# Side-chain swaps in an antibody Fv modelled against a bacterial iron-binding protein

The surface covered by the antibody consisted of a long loop of the target, a bacterial iron-binding protein, and adjoining strands bearing serines and arginines. The loop offered exposed backbone, polar and charged side chains, and a little hydrophobic surface. All structures and effects on binding described here were inferred by computation, and none was observed experimentally.

Target sequence: MATKLTVLSNGSLRVEGTDFELVDAQGNTYGLGGRERISICRCGLSANKPYCDGSHKGHFEHDATAFDLPAPGTAPAKPTPPPATPDQPLG

Starting Fv: VH: EVQLVQSGAEVKKPGESLKISCKGSGYTFTKYLMSWVRQMPGKGLEWMGFINPYIGYTNYAPSFQGQVTISADKSISTAYLQWSSLKASDTAMYYCARSDSVSDGQSLDSWGQGTLVTVSS VL: DIQMTQSPSSLSASVGDRVTITCRASQSVDDLLAWYQQKPGKAPKLLIYAASSLQSGVPSRFSGSGSGTDFTLTISSLQPEDFATYYCQQDDKVPFTFGQGTKVEIK

Folding the sequences together gives this model.
Amino acid sequence: MATKLTVLSNGSLRVEGTDFELVDAQGNTYGLGGRERISICRCGLSANKPYCDGSHKGHFEHDATAFDLPAPGTAPAKPTPPPATPDQPLG
Amino acid sequence: EVQLVQSGAEVKKPGESLKISCKGSGYTFTKYLMSWVRQMPGKGLEWMGFINPYIGYTNYAPSFQGQVTISADKSISTAYLQWSSLKASDTAMYYCARSDSVSDGQSLDSWGQGTLVTVSS
Amino acid sequence: DIQMTQSPSSLSASVGDRVTITCRASQSVDDLLAWYQQKPGKAPKLLIYAASSLQSGVPSRFSGSGSGTDFTLTISSLQPEDFATYYCQQDDKVPFTFGQGTKVEIK
């Protein structure tokens, strides 16, 4: 089954399927305990990173409506600078 | 074996302070959120809030914001619920409950035995 | 706040009966819905999480279904130890509200 990645608004990156591995930077595999669905933290607050534990709820804000990237080789002038607000880490 | 052991029953008068405890064992305390749940006599369950004991982050249900304080001492794997000034309406059973650490939700997969708090004149 | 409404509030049933309890959310909670069992004088016990996933150690006669706003807990063949109060809880959006409970009594 192909792996589906879903970016949840105000929430995690949900990974579902039977044909994926989660690995650290050295290539070691995380044991998933037979799970076919895991959720990856996007807010930075999880007590059990890299997994989402729900700490984001009521705090983390992101409208995850999908959009297209430009084709490779298109050099946008620059990404829009992040707002100069110091108060909201993304996680 | 995961265990959550709560402090014993309390009998208090209005205006008194109180801090009750929930000690976790059999798991890595700092990797799981801890919730508190109230059950008033003869009534259903009410989620009060959680603490992320790794960083100390708390999140309260609006009706409990400013009414109680949730805290933890990770060096002794213990979560706390406290009142600065009890009211008779605080009479209830209070449960601590551990949240699942790997899902989008916060299902409460382990519960303490409960602490009965009685507040009367 | 998301209101969770259970139906029925109580029911009487005999051992061996198929029991169905419903839970309706006032707005979508995805599949982030849990079911708990509570016996008198005891802490609640998680039965079902993520609407349909059976918690470890819970008998297979318990099952959950639904997504969005409408959810169902089913006990396929009621046993004597299943007489209890059952609660749903949405765990999608703070505050994580519970339903009012459904008391299952011996007939």

Residues are numbered sequentially along each chain, not by an antibody scheme. Each variant was made from, and compared with, the parent, meaning the best design up to that point.

## The heavy-chain loops and their light-chain neighbours

The first variant combined heavy-chain Tyr57→Trp + heavy-chain Gln106→Val + light-chain Phe96→Tyr. In the parent, these residues respectively rested against target His59, hydrogen-bonded to the backbone of target Gly54, and lay against target Lys57. Computed binding went down. No reliable pose emerged, so new contacts could not be read. Valine cannot make the glutamine's side-chain hydrogen bond, but either enlarged ring could also have contributed.

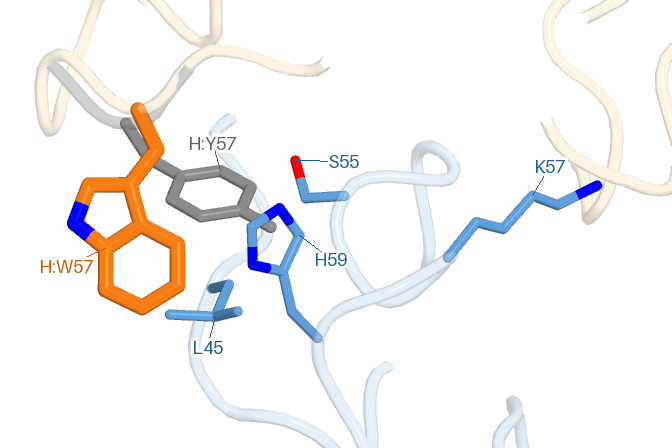
Heavy-chain Tyr57→Trp near target Leu45, Ser55, Lys57 and His59, with the old side chain in gray, the new one in orange and target residues in blue. Only one of the repeated predictions is pictured each time, with dashes for its possible hydrogen bonds; the description keeps to bonds found in a majority of the models.

Next came heavy-chain Asn52→Trp + Tyr57→Gly + Ser101→Thr. The asparagine had hydrogen-bonded to target Ser55 and the backbone of target Leu45, the tyrosine had touched target His59, and the serine had bonded to target Asn48. This variant was predicted to bind worse, and its placement was uncertain. A bulky indole may have fitted poorly where a small amide bridged two parts of the loop, while glycine left no side chain for packing.

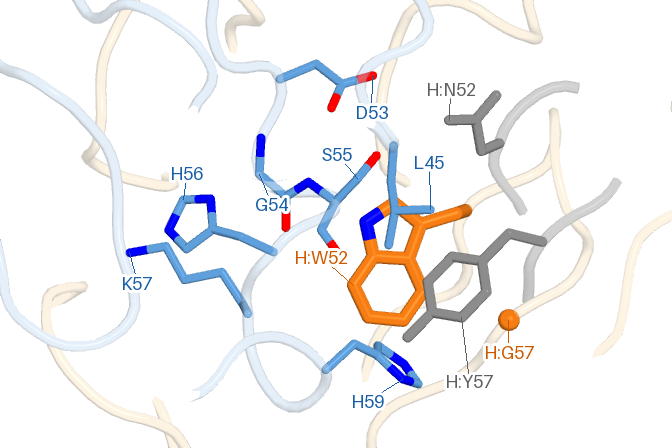
Heavy-chain Asn52→Trp + Tyr57→Gly, with target Leu45 and the stretch from Asp53 to Lys57, plus His59.

Heavy-chain Tyr54→Phe + heavy-chain Gly105→Tyr + light-chain Asp30→Pro altered a ring lying on target Ala47, a glycine grazing target Asp53 and Lys57, and a salt bridge to target Arg14. The combination came out behind in the prediction, without a dependable arrangement of the complex. Crowding at the former glycine or a proline-induced change in the light-chain loop could have been responsible.

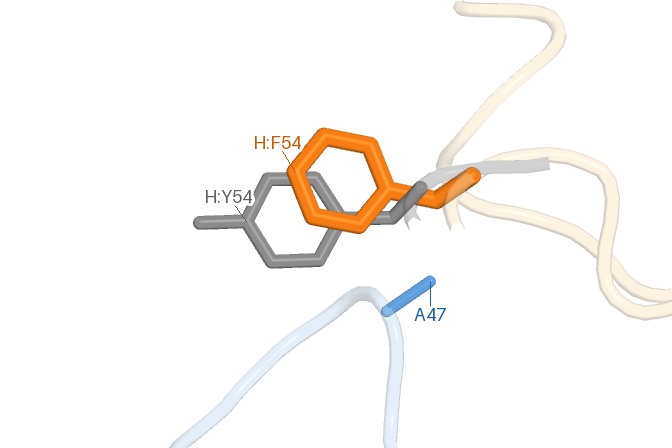
Heavy-chain Tyr54→Phe beside target Ala47.

Heavy-chain Met34→Ile changed a CDR-H1 residue that had no persistent contact with the target. Computed binding stayed about level. Isoleucine likewise made no steady contact, consistent with a conservative swap outside the binding surface, and methionine was retained.

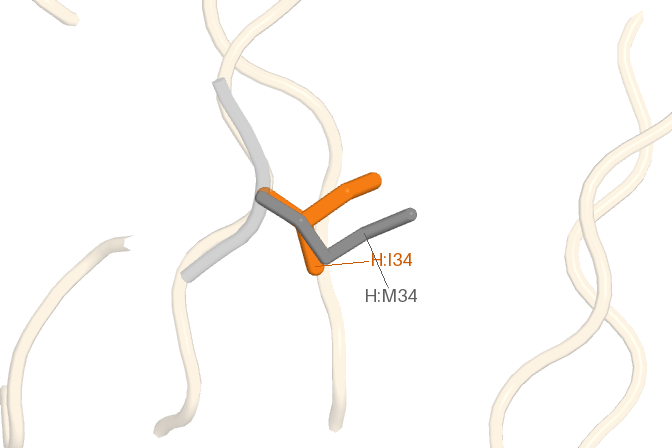
Heavy-chain Met34→Ile, with no target residue near enough to draw.

Heavy-chain Ile55→Tyr replaced a side chain that packed against target Leu45. The prediction was essentially unchanged. Tyrosine kept that packing and added a hydrogen bond to target Lys49, while heavy-chain Tyr57 and Gln106 gained contacts with target Ser55 and Lys57, respectively. The extra contacts brought no evident benefit, perhaps because an exposed hydrogen bond competes with water. The swap was not kept.

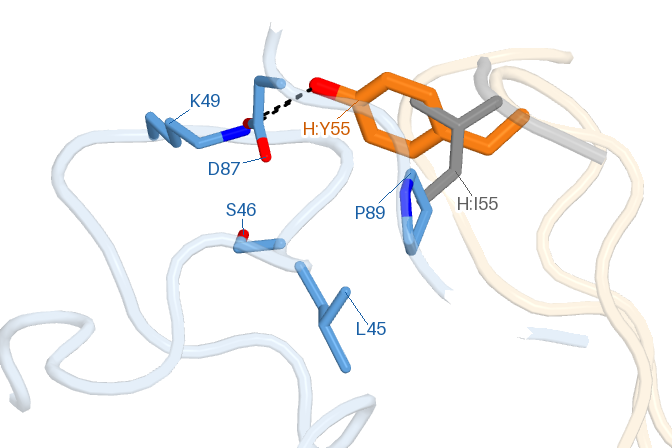
Heavy-chain Ile55→Tyr among target Leu45, Ser46, Lys49, Asp87 and Pro89.

In heavy-chain Lys31→Val + Gly105→Lys + Gln106→Thr, the original lysine had lain against target Asn48, the glycine had skimmed target Asp53 and Lys57, and the glutamine had bonded to the target Gly54 backbone. These swaps were predicted to destabilize the complex, and no pose could be trusted. A new positive charge near target Lys57 may have been unfavorable, as may a branched threonine with little reach.

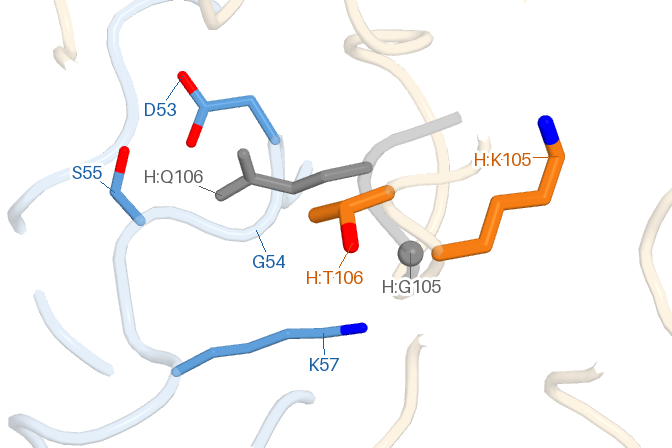
Heavy-chain Gln106→Thr + Gly105→Lys beside target Asp53, Gly54, Ser55 and Lys57.

## Around the target's lysine and arginines

Light-chain Leu32→Pro affected a residue that only brushed target Arg37 and Lys57. It came out roughly even in the prediction. Proline still grazed the lysine, light-chain Asp31 gained a salt bridge to target Arg14, and heavy-chain Val102 lost its packing against target Arg35. The leucine had apparently contributed little, and the parent was left unchanged.

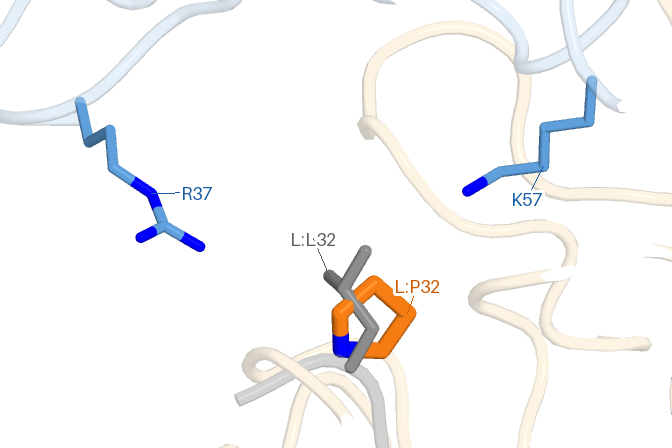
Light-chain Leu32→Pro near target Arg37 and Lys57.

The following variant carried heavy-chain Phe50→Arg + Val102→Phe + Gly105→Asn. The old phenylalanine had made only glancing contact with target Gly54 and Ser55, as had the glycine with target Asp53 and Lys57, whereas the valine had packed against target Arg35 and Tyr51. Computed binding went up, and this variant became the parent.

Heavy-chain Arg50 now hydrogen-bonded to the backbone of target Gly54 and Lys57, heavy-chain Phe102 lay against target Asn48, and heavy-chain Asn105 had no steady partner. Heavy-chain Lys31 and Thr58 gained hydrogen bonds, while heavy-chain Ser101 and Gln106 gave some up. Arginine's long, donor-rich side chain plausibly suited the loop's exposed carbonyls, although no swap was tested alone.

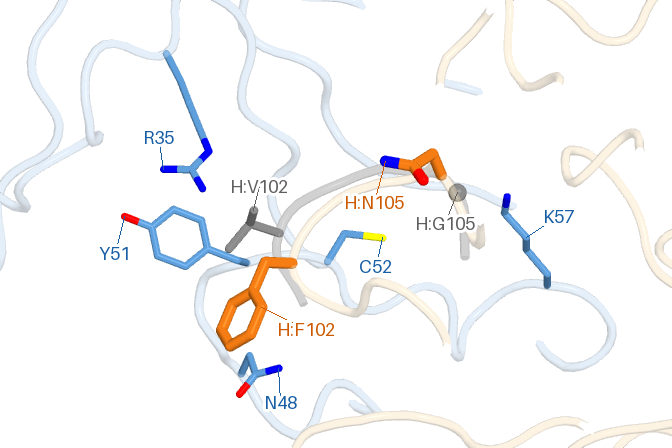
Heavy-chain Val102→Phe + Gly105→Asn with target Arg35, Asn48, Tyr51, Cys52 and Lys57.

Heavy-chain Arg50→Asn + heavy-chain Ser103→Arg + light-chain Asp92→Thr replaced the new arginine, a serine paired backbone to backbone with target Cys52, and an aspartate by then only just touching target Lys57. The variant fell behind in the prediction and had no well-defined pose. Asparagine was probably too short to reach the loop carbonyls, and an arginine may have crowded the close backbone pairing.

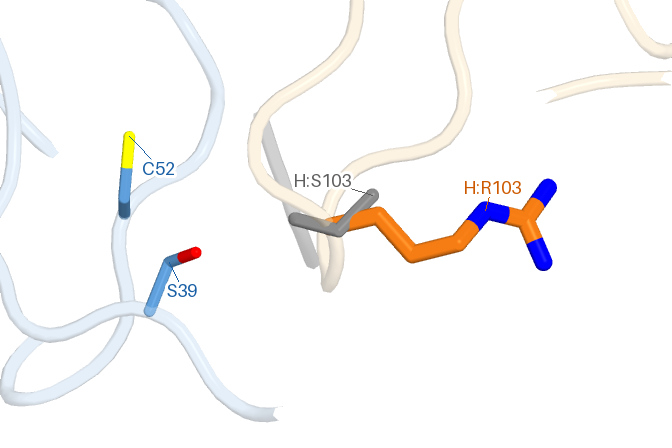
Heavy-chain Ser103→Arg near target Ser39 and Cys52.

Light-chain Asp91→Ala removed the carboxylate from a residue whose backbone hydrogen-bonded to target Lys57. The swap was predicted to weaken binding, and the complex could not be modelled with confidence. That contact alone did not explain the result, since alanine has the same backbone. The negative charge may have helped to hold the target lysine or to organize the antibody's loops.

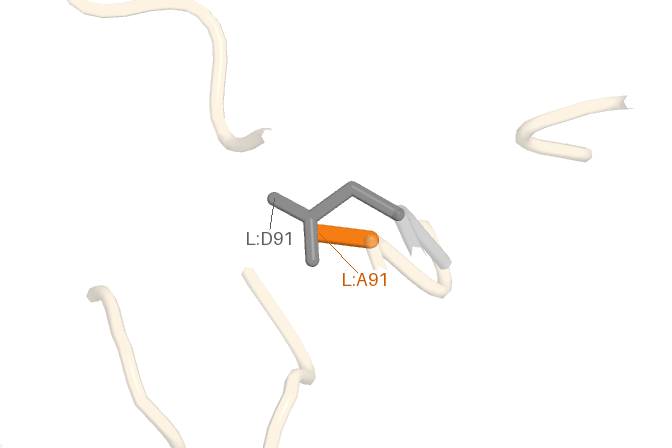
Light-chain Asp91→Ala, with no target residue close enough to be shown.

Heavy-chain Ile55→Trp + heavy-chain Gln106→Phe + light-chain Asp31→Gly touched three regions. The isoleucine had packed on target Leu45 and the aspartate had paired with target Arg37. The glutamine had bonded to the target Asp53 backbone while lying against target Gly54 and Lys57. Computed binding dropped sharply, leaving no credible pose. Removing both a salt bridge and a hydrogen-bonding amide while adding two large rings offered several possible causes.

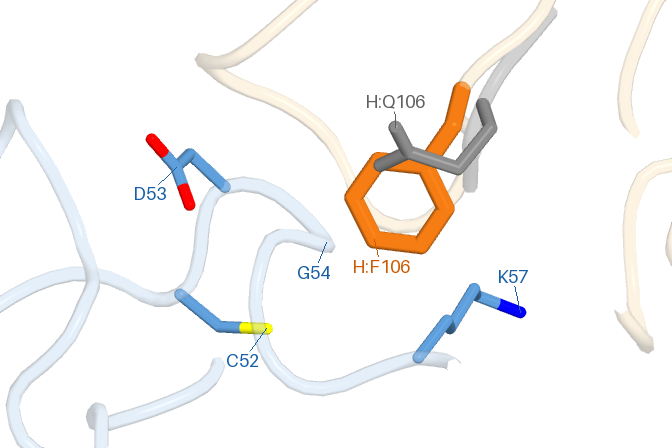
Heavy-chain Gln106→Phe beside target Cys52, Asp53, Gly54 and Lys57.

Heavy-chain Gln106→Asn shortened that same glutamine, which spanned target Asp53, Gly54 and Lys57, by one methylene. This swap was predicted to stabilize the complex and was carried forward. Asparagine preserved the bond to the target Asp53 backbone and hydrogen-bonded to target Lys57, although heavy-chain Asn59 lost its packing against target His59. A compact amide seemed to suit this site, in keeping with the poorer predictions for combinations containing valine, threonine or phenylalanine here.

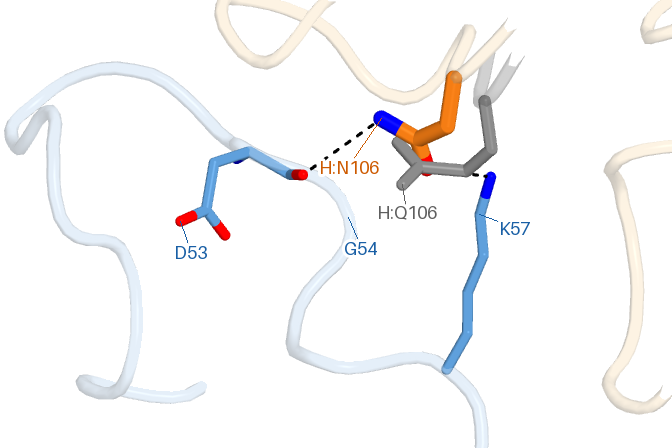
Heavy-chain Gln106→Asn with target Asp53, Gly54 and Lys57.

## The rim and the two ends of the target loop

Heavy-chain Lys31→Ser + heavy-chain Ile55→Val + light-chain Asp30→Lys changed residues that had contacted target Asn48, Leu45 and Arg14, respectively. The variant was predicted to bind far worse. Serine hydrogen-bonded to target Asn48 but lacked the lysine's packing, and neither the valine nor the new lysine held a steady contact. Light-chain Asp31 picked up target Arg14, and heavy-chain Asp104 gained a bond to target Ser39. Reversing a charge beside the target's arginines was a plausible cause, possibly compounded by lost packing.

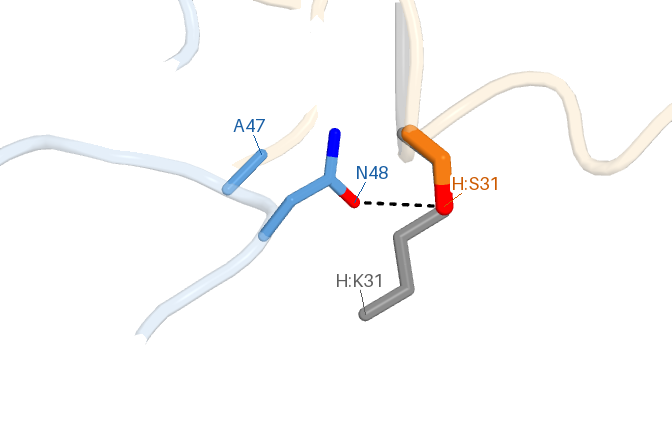
Heavy-chain Lys31→Ser next to target Ala47 and Asn48.

Another variant joined heavy-chain Asn52→Gln + heavy-chain Ser107→Pro + light-chain Leu32→Phe. The asparagine had linked target Ser55 with the target Leu45 backbone, the serine had no lasting contact, and the leucine had grazed target Arg14 and Lys57. It came out ahead in the prediction and replaced the parent.

Glutamine kept both hydrogen bonds and also reached target Asp53. Proline stayed clear of the target, and phenylalanine extended lightly to target Leu8. Heavy-chain Asp104 and Asn105 gained contacts with target Arg14, while light-chain Asp30 lost its salt bridge and heavy-chain Ile55 its packing. The longer amide may have helped, as may a stiffer CDR-H3, but their contributions could not be separated.

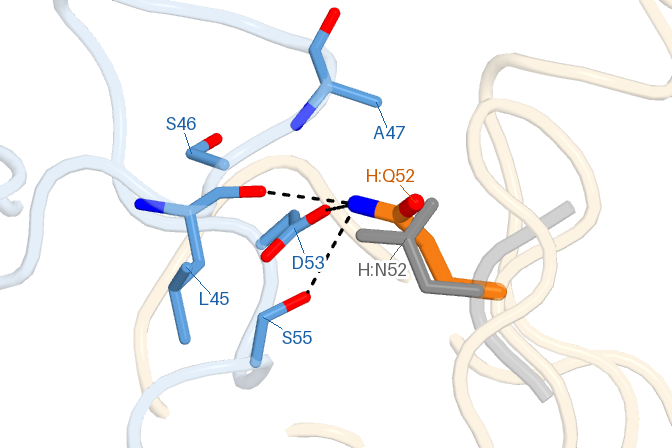
Heavy-chain Asn52→Gln among target Leu45, Ser46, Ala47, Asp53 and Ser55.

Heavy-chain Arg50→His + Ser101→Arg + Phe102→Tyr involved both ends of the site. The arginine had bonded to the backbone of target Gly54 and Lys57, the serine had contacted target Asn48 and Asp53, and the phenylalanine had rested on target Asn48. Computed binding fell steeply. Histidine and tyrosine made only faint contacts. The new arginine engaged target Asn48, while heavy-chain Lys31 lost all contact with that residue. Displacement of this lysine and loss of the bonds from heavy-chain Arg50 probably outweighed new hydrogen bonds from heavy-chain Thr58 and Asn59.

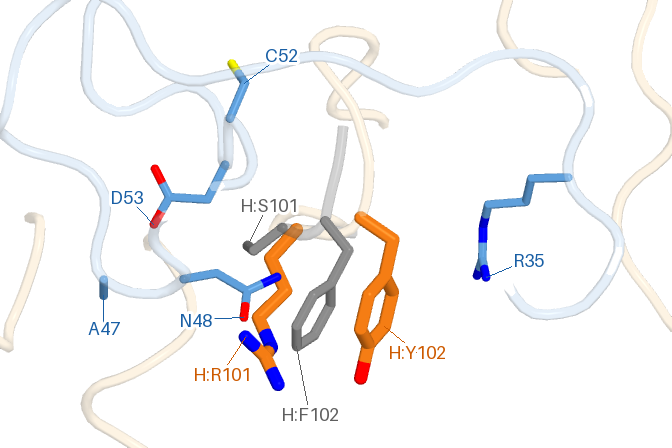
Heavy-chain Ser101→Arg + Phe102→Tyr with target Arg35, Ala47, Asn48, Cys52 and Asp53.

Heavy-chain Tyr57→Leu replaced a ring that by this stage scarcely met target Leu45 and His59. The variant was predicted to bind better and was kept. Leucine packed against target Leu45, Ser55 and His59. Heavy-chain Thr58 and Asn59 gained hydrogen bonds to target His59 and Lys57, respectively, while light-chain Val94 lost contact with target Gly58. A medium-sized aliphatic side chain apparently filled this space well, consistent with the earlier setbacks for combinations containing tryptophan or glycine here.

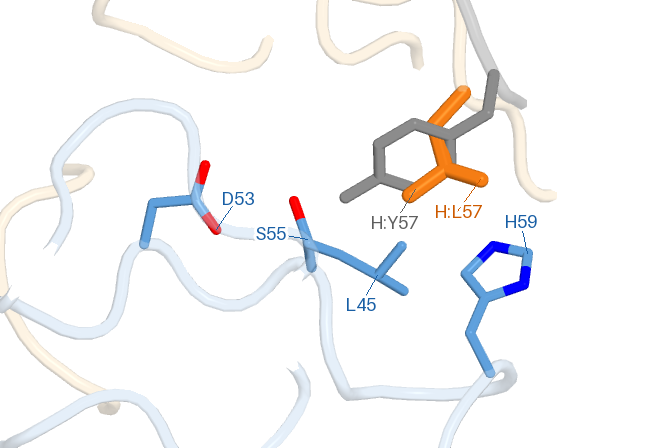
Heavy-chain Tyr57→Leu with target Leu45, Asp53, Ser55 and His59.

## The interface as a whole

This last variant was the best overall. It had a confidently modelled interface and was predicted to bind far better than the starting Fv. It carried heavy-chain Phe50→Arg + Asn52→Gln + Tyr57→Leu + Val102→Phe + Gly105→Asn + Gln106→Asn + Ser107→Pro, together with light-chain Leu32→Phe.

Final Fv: VH: EVQLVQSGAEVKKPGESLKISCKGSGYTFTKYLMSWVRQMPGKGLEWMGRIQPYIGLTNYAPSFQGQVTISADKSISTAYLQWSSLKASDTAMYYCARSDSFSDNNPLDSWGQGTLVTVSS VL: DIQMTQSPSSLSASVGDRVTITCRASQSVDDFLAWYQQKPGKAPKLLIYAASSLQSGVPSRFSGSGSGTDFTLTISSLQPEDFATYYCQQDDKVPFTFGQGTKVEIK

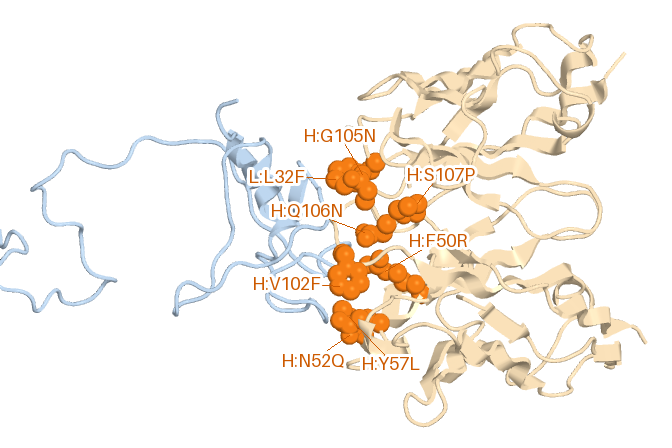
The final complex, with the target in pale blue, the binder in pale orange and side chains that differ from the start as orange spheres.

The predictions favored polar side chains of suitable length along the target loop: heavy-chain Arg50 at the Gly54 backbone, heavy-chain Gln52 between Leu45, Asp53 and Ser55, and heavy-chain Asn106 between Asp53 and Lys57. They also favored moderate hydrophobic bulk at heavy-chain Leu57. Only the asparagine and leucine gains were isolated by single swaps. Heavy-chain Lys31 and Phe102 covered target Asn48, with small serines at heavy-chain positions 101 and 103 making backbone hydrogen bonds to the loop.

The target's basic residues were best met by carboxylates in the models. Heavy-chain Asp104, which was never varied, and light-chain Asp31 paired with the strand arginines. Light-chain Asp91 formed a salt bridge to target Lys57, against which light-chain Val94 and Phe96 packed. Largely on the evidence of combined swaps, the predictions argued against stripping these acids, placing lysine near the target's basic residues, shortening heavy-chain Arg50, or putting bulky side chains at heavy-chain positions 52, 101, 103 and 106.